Designing a minibinder against RecX

The binder covers a mostly helical surface of the bacterial regulatory protein RecX, where methionines, aromatic rings and small residues lie among lysines and arginines. It has 88 residues and meets this surface with its second and third helices.

Target sequence: MSAQLTDEEALNRVASYCSAAEHCRAEVNEKLQRWGIAYETIARILERLETEKYIDDERYCRAFVNDKFRFAKWGKMKIAQGLYMKKIPSDVAWRHLNEIDEEEYLSILRDLLASKRKSIHAKDDYELNGKLMRFAVSRGFELKDIRRCIEIPEEEEQFS

Starting binder: MKLLTKKERKDAEAFIAELIKVLEKFFGEDEENGPPKELLSYAREMVREADDDELLETAEALVTLLFEYIMQEEEERKERRRRRRRRR

Predicted structure:
Amino acid sequence: MSAQLTDEEALNRVASYCSAAEHCRAEVNEKLQRWGIAYETIARILERLETEKYIDDERYCRAFVNDKFRFAKWGKMKIAQGLYMKKIPSDVAWRHLNEIDEEEYLSILRDLLASKRKSIHAKDDYELNGKLMRFAVSRGFELKDIRRCIEIPEEEEQFS
Amino acid sequence: MKLLTKKERKDAEAFIAELIKVLEKFFGEDEENGPPKELLSYAREMVREADDDELLETAEALVTLLFEYIMQEEEERKERRRRRRRRR
């Protein structure tokens, strides 16, 4: 597919795109490909955008982690999956994910499980625990943390 | 609530079945870090009776589990290589 924009037009348009919201290198690369920009020109545009700090995958990763953990209430695995899909290297992703305070992380998981439990219809503890575990895993929480929070619910129920 | 077509529902059920097989085949013997047998057993039992939202939540959970195990396996492989190089 031949380019539909001049290189200058593409640079101006993508710079506006990056100024409007935080984007990672992979998102901008995909956008330029959809515009039909030549591969070598895309590389030069991306390098310029990075040099001028229009994009920065470390900055993007930090913002993504903070947003998804604090507002979407995602567990680390779901956040990591999202970052993987955006071509963020695993070591970069986990550096930022590992900065999340452990007590805060477990507190959010406990709150989510307590809230979900109130809306679950279950015949017995087996079905209840299965539905809770399914929910927590689908939110991206790790099995080791989920097991701690589910397998010790009697401590929370006994301390009134 | 999400409504699936009959074909989409059947495809989702087949997808869940394949995810369970993969999780059991490649990661099922690690009791500490393996998939929880309760979740896999529950997923297998509920597939036909779940509403569409529950079915999709189950698929997402299994995909997240698979991602978790793939990432853990890759990290363990890297760690073993680092230890062998230090010992030399």

All structures and binding effects here are computational predictions, not measurements. Each variant is built from and compared with the parent, the best design so far. Edited positions always belong to the binder.

The first variant combines L39V, E54L and E68A. L39 rests on target M133, R134 and V137, E54 forms a salt bridge with R134, and E68 touches M77 near the like-charged E142. The edits are expected to weaken binding greatly. No reliable pose emerges. A shorter hydrophobic side chain and a lost charge pair are both plausible causes.

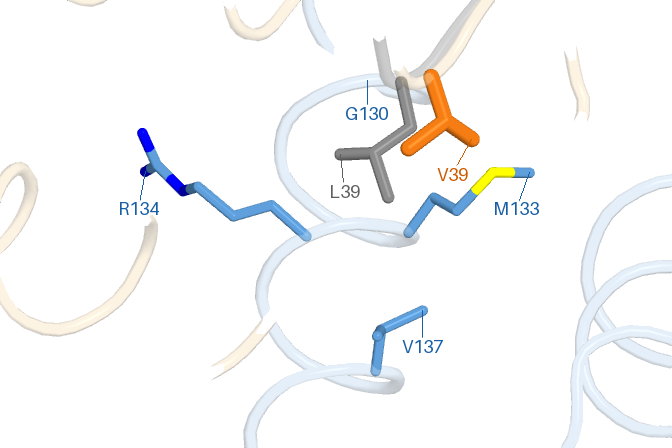
L39V laid onto the parent's pose near target M133, R134 and V137, with the old side chain gray, the new one orange and target residues blue. Throughout, dashed lines are the polar contacts of just the one model drawn; the text goes by what most predictions agree on, which may be fewer bonds.

Next come E57Y, T58K and F67L. E57 pairs with target R134 and touches F135, T58 lies against R134, and F67 contacts M77, A80, Q81 and Y84. This variant is predicted to bind much worse, and its placement is uncertain. Swapping an acid for a ring and adding a lysine probably suits R134 poorly, though losing the F67 ring could also matter.

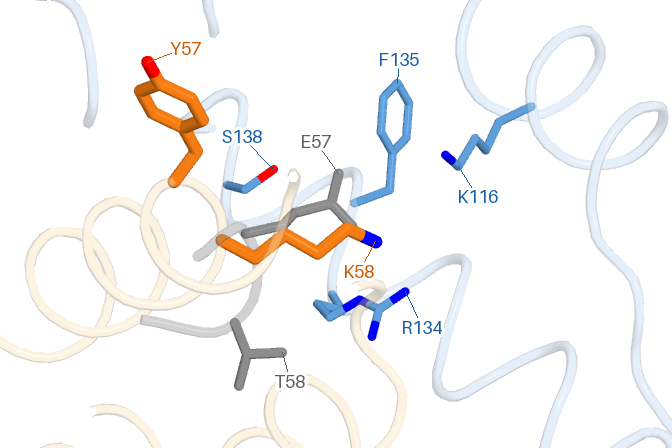
E57Y and T58K on the parent's pose, with target K116, R134 and F135.

T64F replaces a threonine that only grazes target M77, Q81, V137 and G140. Compared with the parent, it shows a loss of predicted affinity. The ring reaches M77, K78, Q81 and S138, so added contact alone is not enough. Its rigid bulk may fit the space badly.

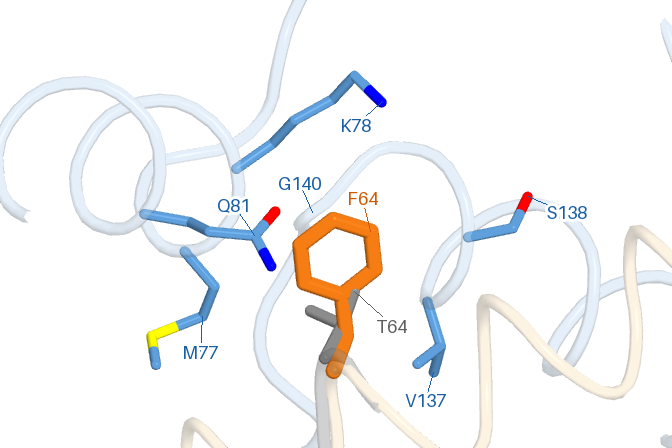
T64F among target M77, K78, Q81 and S138.

A61L enlarges an alanine that sits against target R134, V137 and S138. For modelled binding, the edit is highly detrimental. The binder has no dependable pose, probably because the helices approach too closely here to admit leucine.

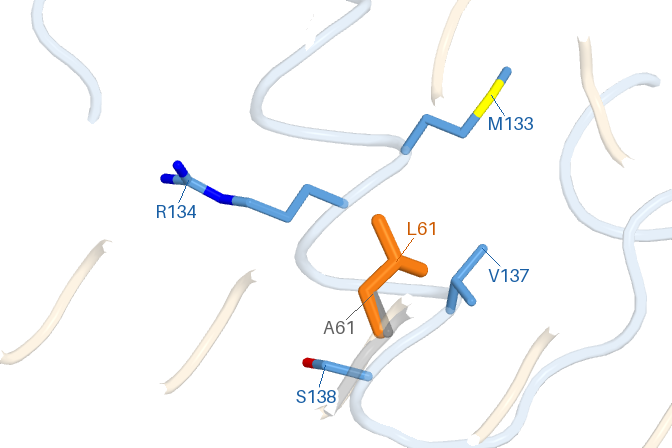
A61L on the parent's pose, facing target R134, V137 and S138.

T64M returns to the threonine that skims target M77, Q81, V137 and G140. With this edit, predicted engagement is greatly enhanced. Methionine settles against M77, K78, Q81, V137 and S138. Its flexible, unbranched chain probably fills a gap that threonine leaves open and phenylalanine fits awkwardly. This variant becomes the parent.

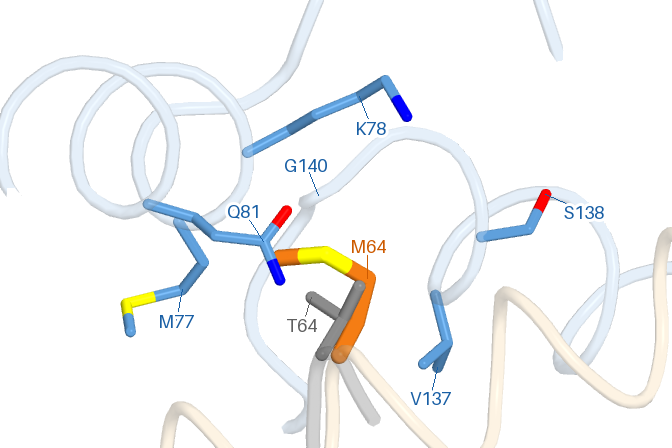
T64M with target M77, K78, Q81, V137 and S138.

E74Q removes a charge from a residue that brushes target Y84. The takeaway is that predicted binding holds steady. Glutamine makes no lasting target contact, consistent with a peripheral position, and the edit is not kept.

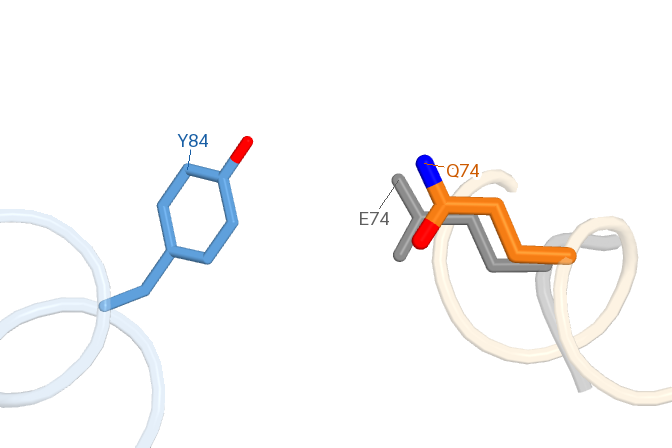
E74Q near target Y84.

Another variant joins L39D, E54A and E74Q. L39 lies on target M133, R134 and V137, E54 in this parent bridges to both K131 and R134, and E74 is at the edge of Y84. Binding is expected to weaken sharply, and no trustworthy pose is found. Since E74Q alone is neutral, suspicion falls on placing an acid in a hydrophobic contact, removing the E54 charge pairs, or both.

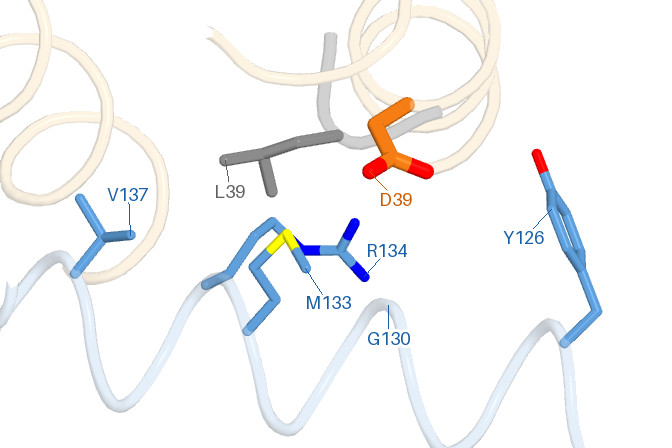
L39D beside target M133, R134 and V137.

E60D, V63I and E68L follow. E60 pairs with target K78 and touches S138, V63 grazes Q81, and E68 lies on M77. The variant is predicted to bind about as well as the parent, which stays. D60 keeps S138 but loses the salt bridge, while I63 and L68 touch the same residues as before. Elsewhere, binder P35 gains target L143, M64 gains G140, and M71 loses Y84. The K78 bridge may be dispensable, or the gains may offset its loss.

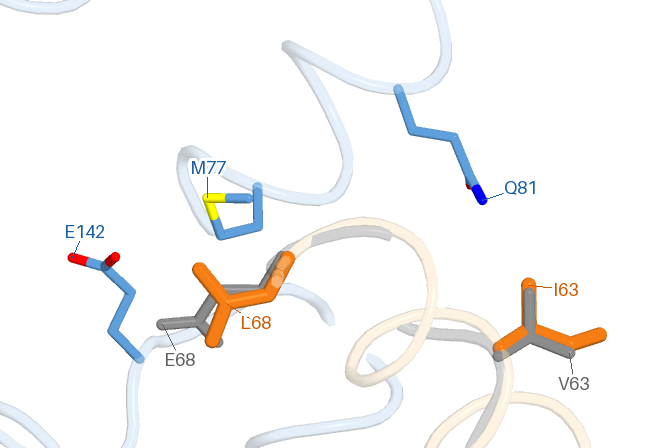
E68L and V63I with target M77, Q81 and E142.

T58M and E60R alter a threonine now only brushing target R134 and the glutamate paired with K78. Against the parent, the binder shows a large loss of computed affinity. Its pose is unresolved. Arginine facing K78 would turn attraction into repulsion, although crowding by methionine cannot be excluded.

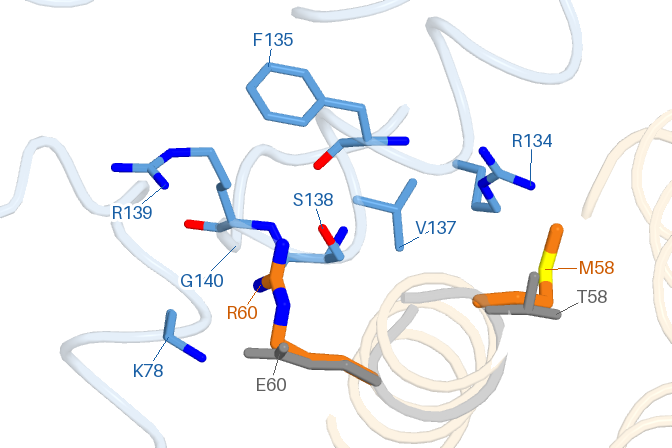
E60R and T58M on the parent's pose, near target K78, R134 and S138.

F67Y adds a hydroxyl to the ring lying on target M77, A80, Q81 and Y84. As far as predicted binding goes, it is strongly detrimental. Of those contacts, tyrosine keeps only M77. Farther away, binder Y42 gains a hydrogen bond to target R134 but leaves G130, and E54 loses its bridges to K131 and R134. The hydroxyl probably cannot be accommodated in a snug site, shifting the whole binder.

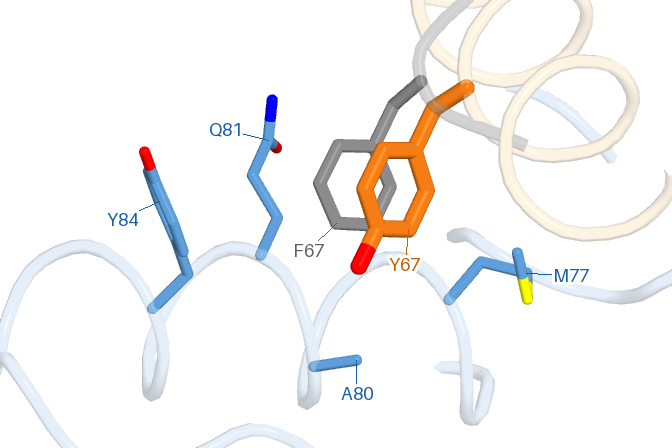
F67Y with target M77, A80, Q81 and Y84.

E60W, L65V and E74Q are tried together. E60 contacts target K78 and S138, L65 rests on V137 and L143, and E74 skims Y84. If the binder takes on these edits, its engagement will likely be severely impaired. W60 lies on S138 and hydrogen bonds to its backbone but cannot pair with K78. V65 hardly reaches V137 and loses L143, while Q74 remains marginal. The lost charge and the thinner hydrophobic packing may both contribute.

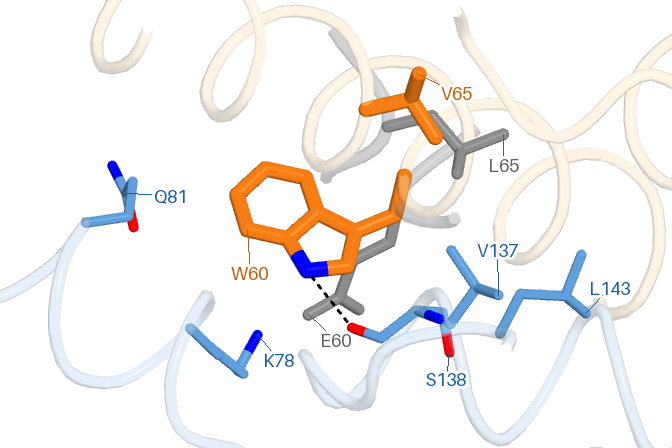
E60W and L65V near target K78, V137, S138 and L143.

E45S and E54R change a residue grazing target Y126 and the acid bridging K131 and R134. Here, modelled binding deteriorates steeply, leaving no convincing pose. A positive charge aimed at basic neighbours is the likelier cause, though neither edit is tested alone.

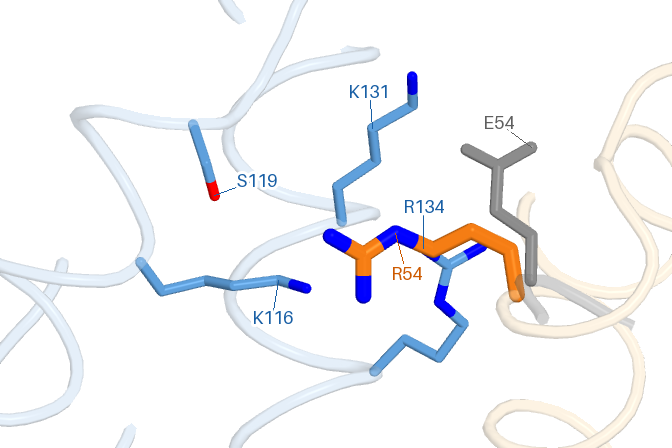
E54R on the parent's pose, facing target K131 and R134.

The next set is L39R, E54D and E57S. L39 covers target M133, R134 and V137, E54 pairs with K131 and R134, and E57 pairs with K116 and R134 while touching F135. These edits are expected to weaken binding drastically. The complex has no well-defined arrangement. Plausibly, all three work against R134 by bringing a positive charge close, shortening one acid and removing another.

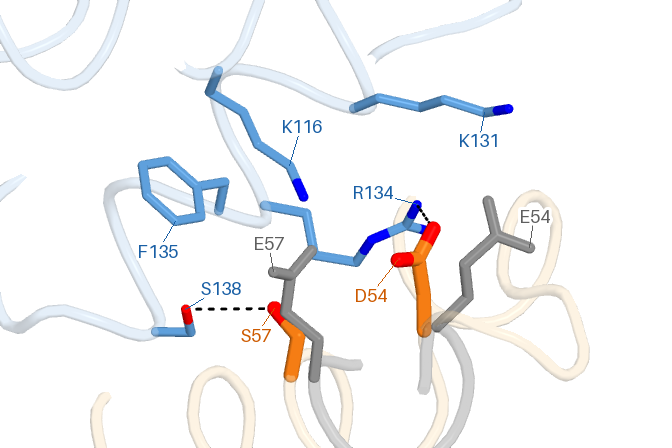
E57S and E54D with target K116, K131 and R134.

E38D, L39E and E57F edit a residue skimming target Y126 and M133, the leucine on M133, R134 and V137, and the acid serving K116 and R134. The variant is predicted to bind far worse, without a credible pose. It remains more acidic at position 39, yet this does not rescue it, suggesting that where a charge sits matters more than simply offering acids to a basic surface.

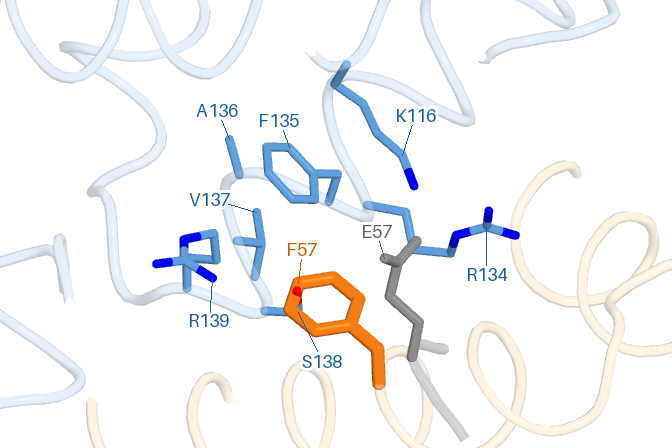
E57F on the parent's pose, near target K116, R134 and F135.

Y42F, E45K and E74K come next. Y42 lies over target G130 and K131, while E45 and E74 brush Y126 and Y84 respectively. Relative to the parent, the binder shows a gain in predicted affinity. F42 spreads across Y126, E127, G130, K131 and R134, and its backbone hydrogen bonds to Y126. K45 leans on Y126, K74 stays marginal, and binder M46 picks up target E127. Dropping the hydroxyl may let the ring lie closer over the glycine, but no single edit can be credited. All three pass into the new parent.

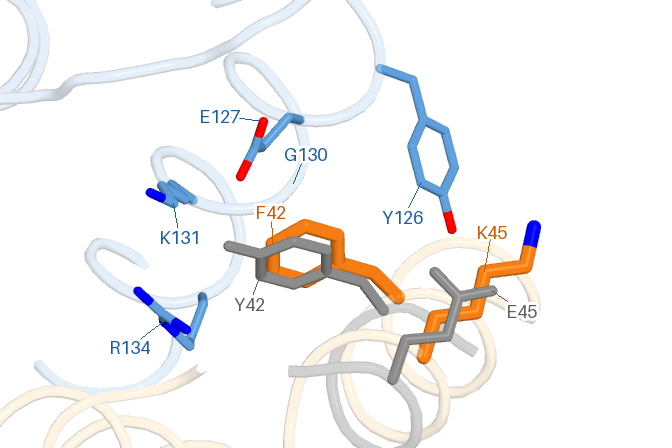
Y42F and E45K with target Y126, E127, G130, K131 and R134.

A12I and P36L change a first-helix alanine with no steady target contact and a proline touching target M133 and L143. For computed binding, the pair is beneficial. I12 still makes no lasting contact, L36 keeps only L143, and binder M64 loses target V137. The contacts do not explain the gain, which might arise within the binder's own fold. Both edits are carried forward.

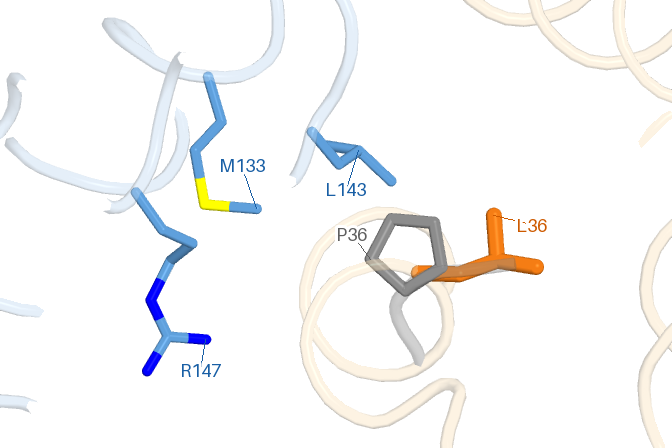
P36L near target M133, L143 and R147.

E68K reverses the charge of a residue lying on target M77 close to E142. With it, engagement will likely be preserved at about the same level. Lysine keeps M77 and forms a salt bridge with E142, while binder M64 regains target V137 and K45 loses Y126. The new charge pair may be too exposed to add much, and the parent stays.

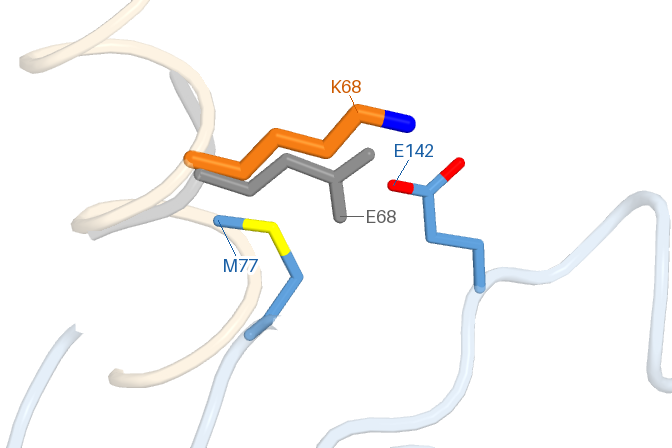
E68K with target M77 and E142.

The best design carries A12I, P36L, Y42F, E45K, T64M and E74K. It is predicted to bind far better than the start, with a confidently modelled interface.

Final binder: MKLLTKKERKDIEAFIAELIKVLEKFFGEDEENGPLKELLSFARKMVREADDDELLETAEALVMLLFEYIMQEKEERKERRRRRRRRR

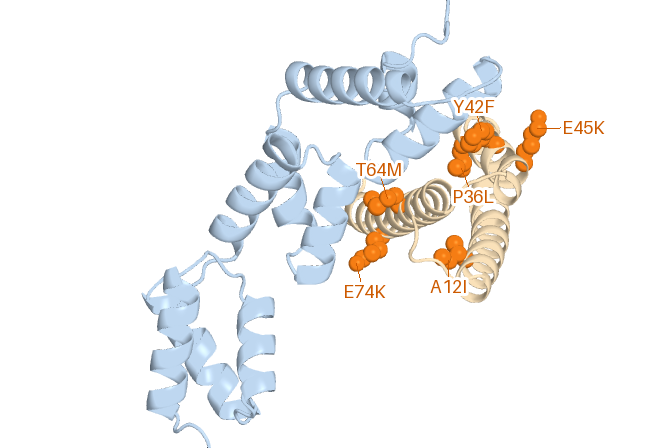
The final complex, with the target pale blue, the binder pale orange and side chains that differ from the start as orange spheres.

The predictions favor a closely fitted hydrophobic interface flanked by well-placed acids. Single edits give the clearest guidance: a small alanine at binder position 61 against target R134, V137 and S138, a flexible methionine at 64 against M77, K78 and Q81, and phenylalanine at 67 against M77, A80, Q81 and Y84. Leucine at 61, phenylalanine at 64 and tyrosine at 67 are all disfavored.

Combined edits suggest, less directly, keeping leucines at 39 and 65 around target V137, phenylalanine at 42 over G130, glutamates at 54 and 57 for the basic cluster of K116, K131 and R134, and an acid at 60. The predictions disfavor variants that put a charge at 39, shorten those leucines, strip those acids or point arginine at the target's basic residues. Positions 68 and 74 appear tolerant, with little predicted gain from tuning their charge alone.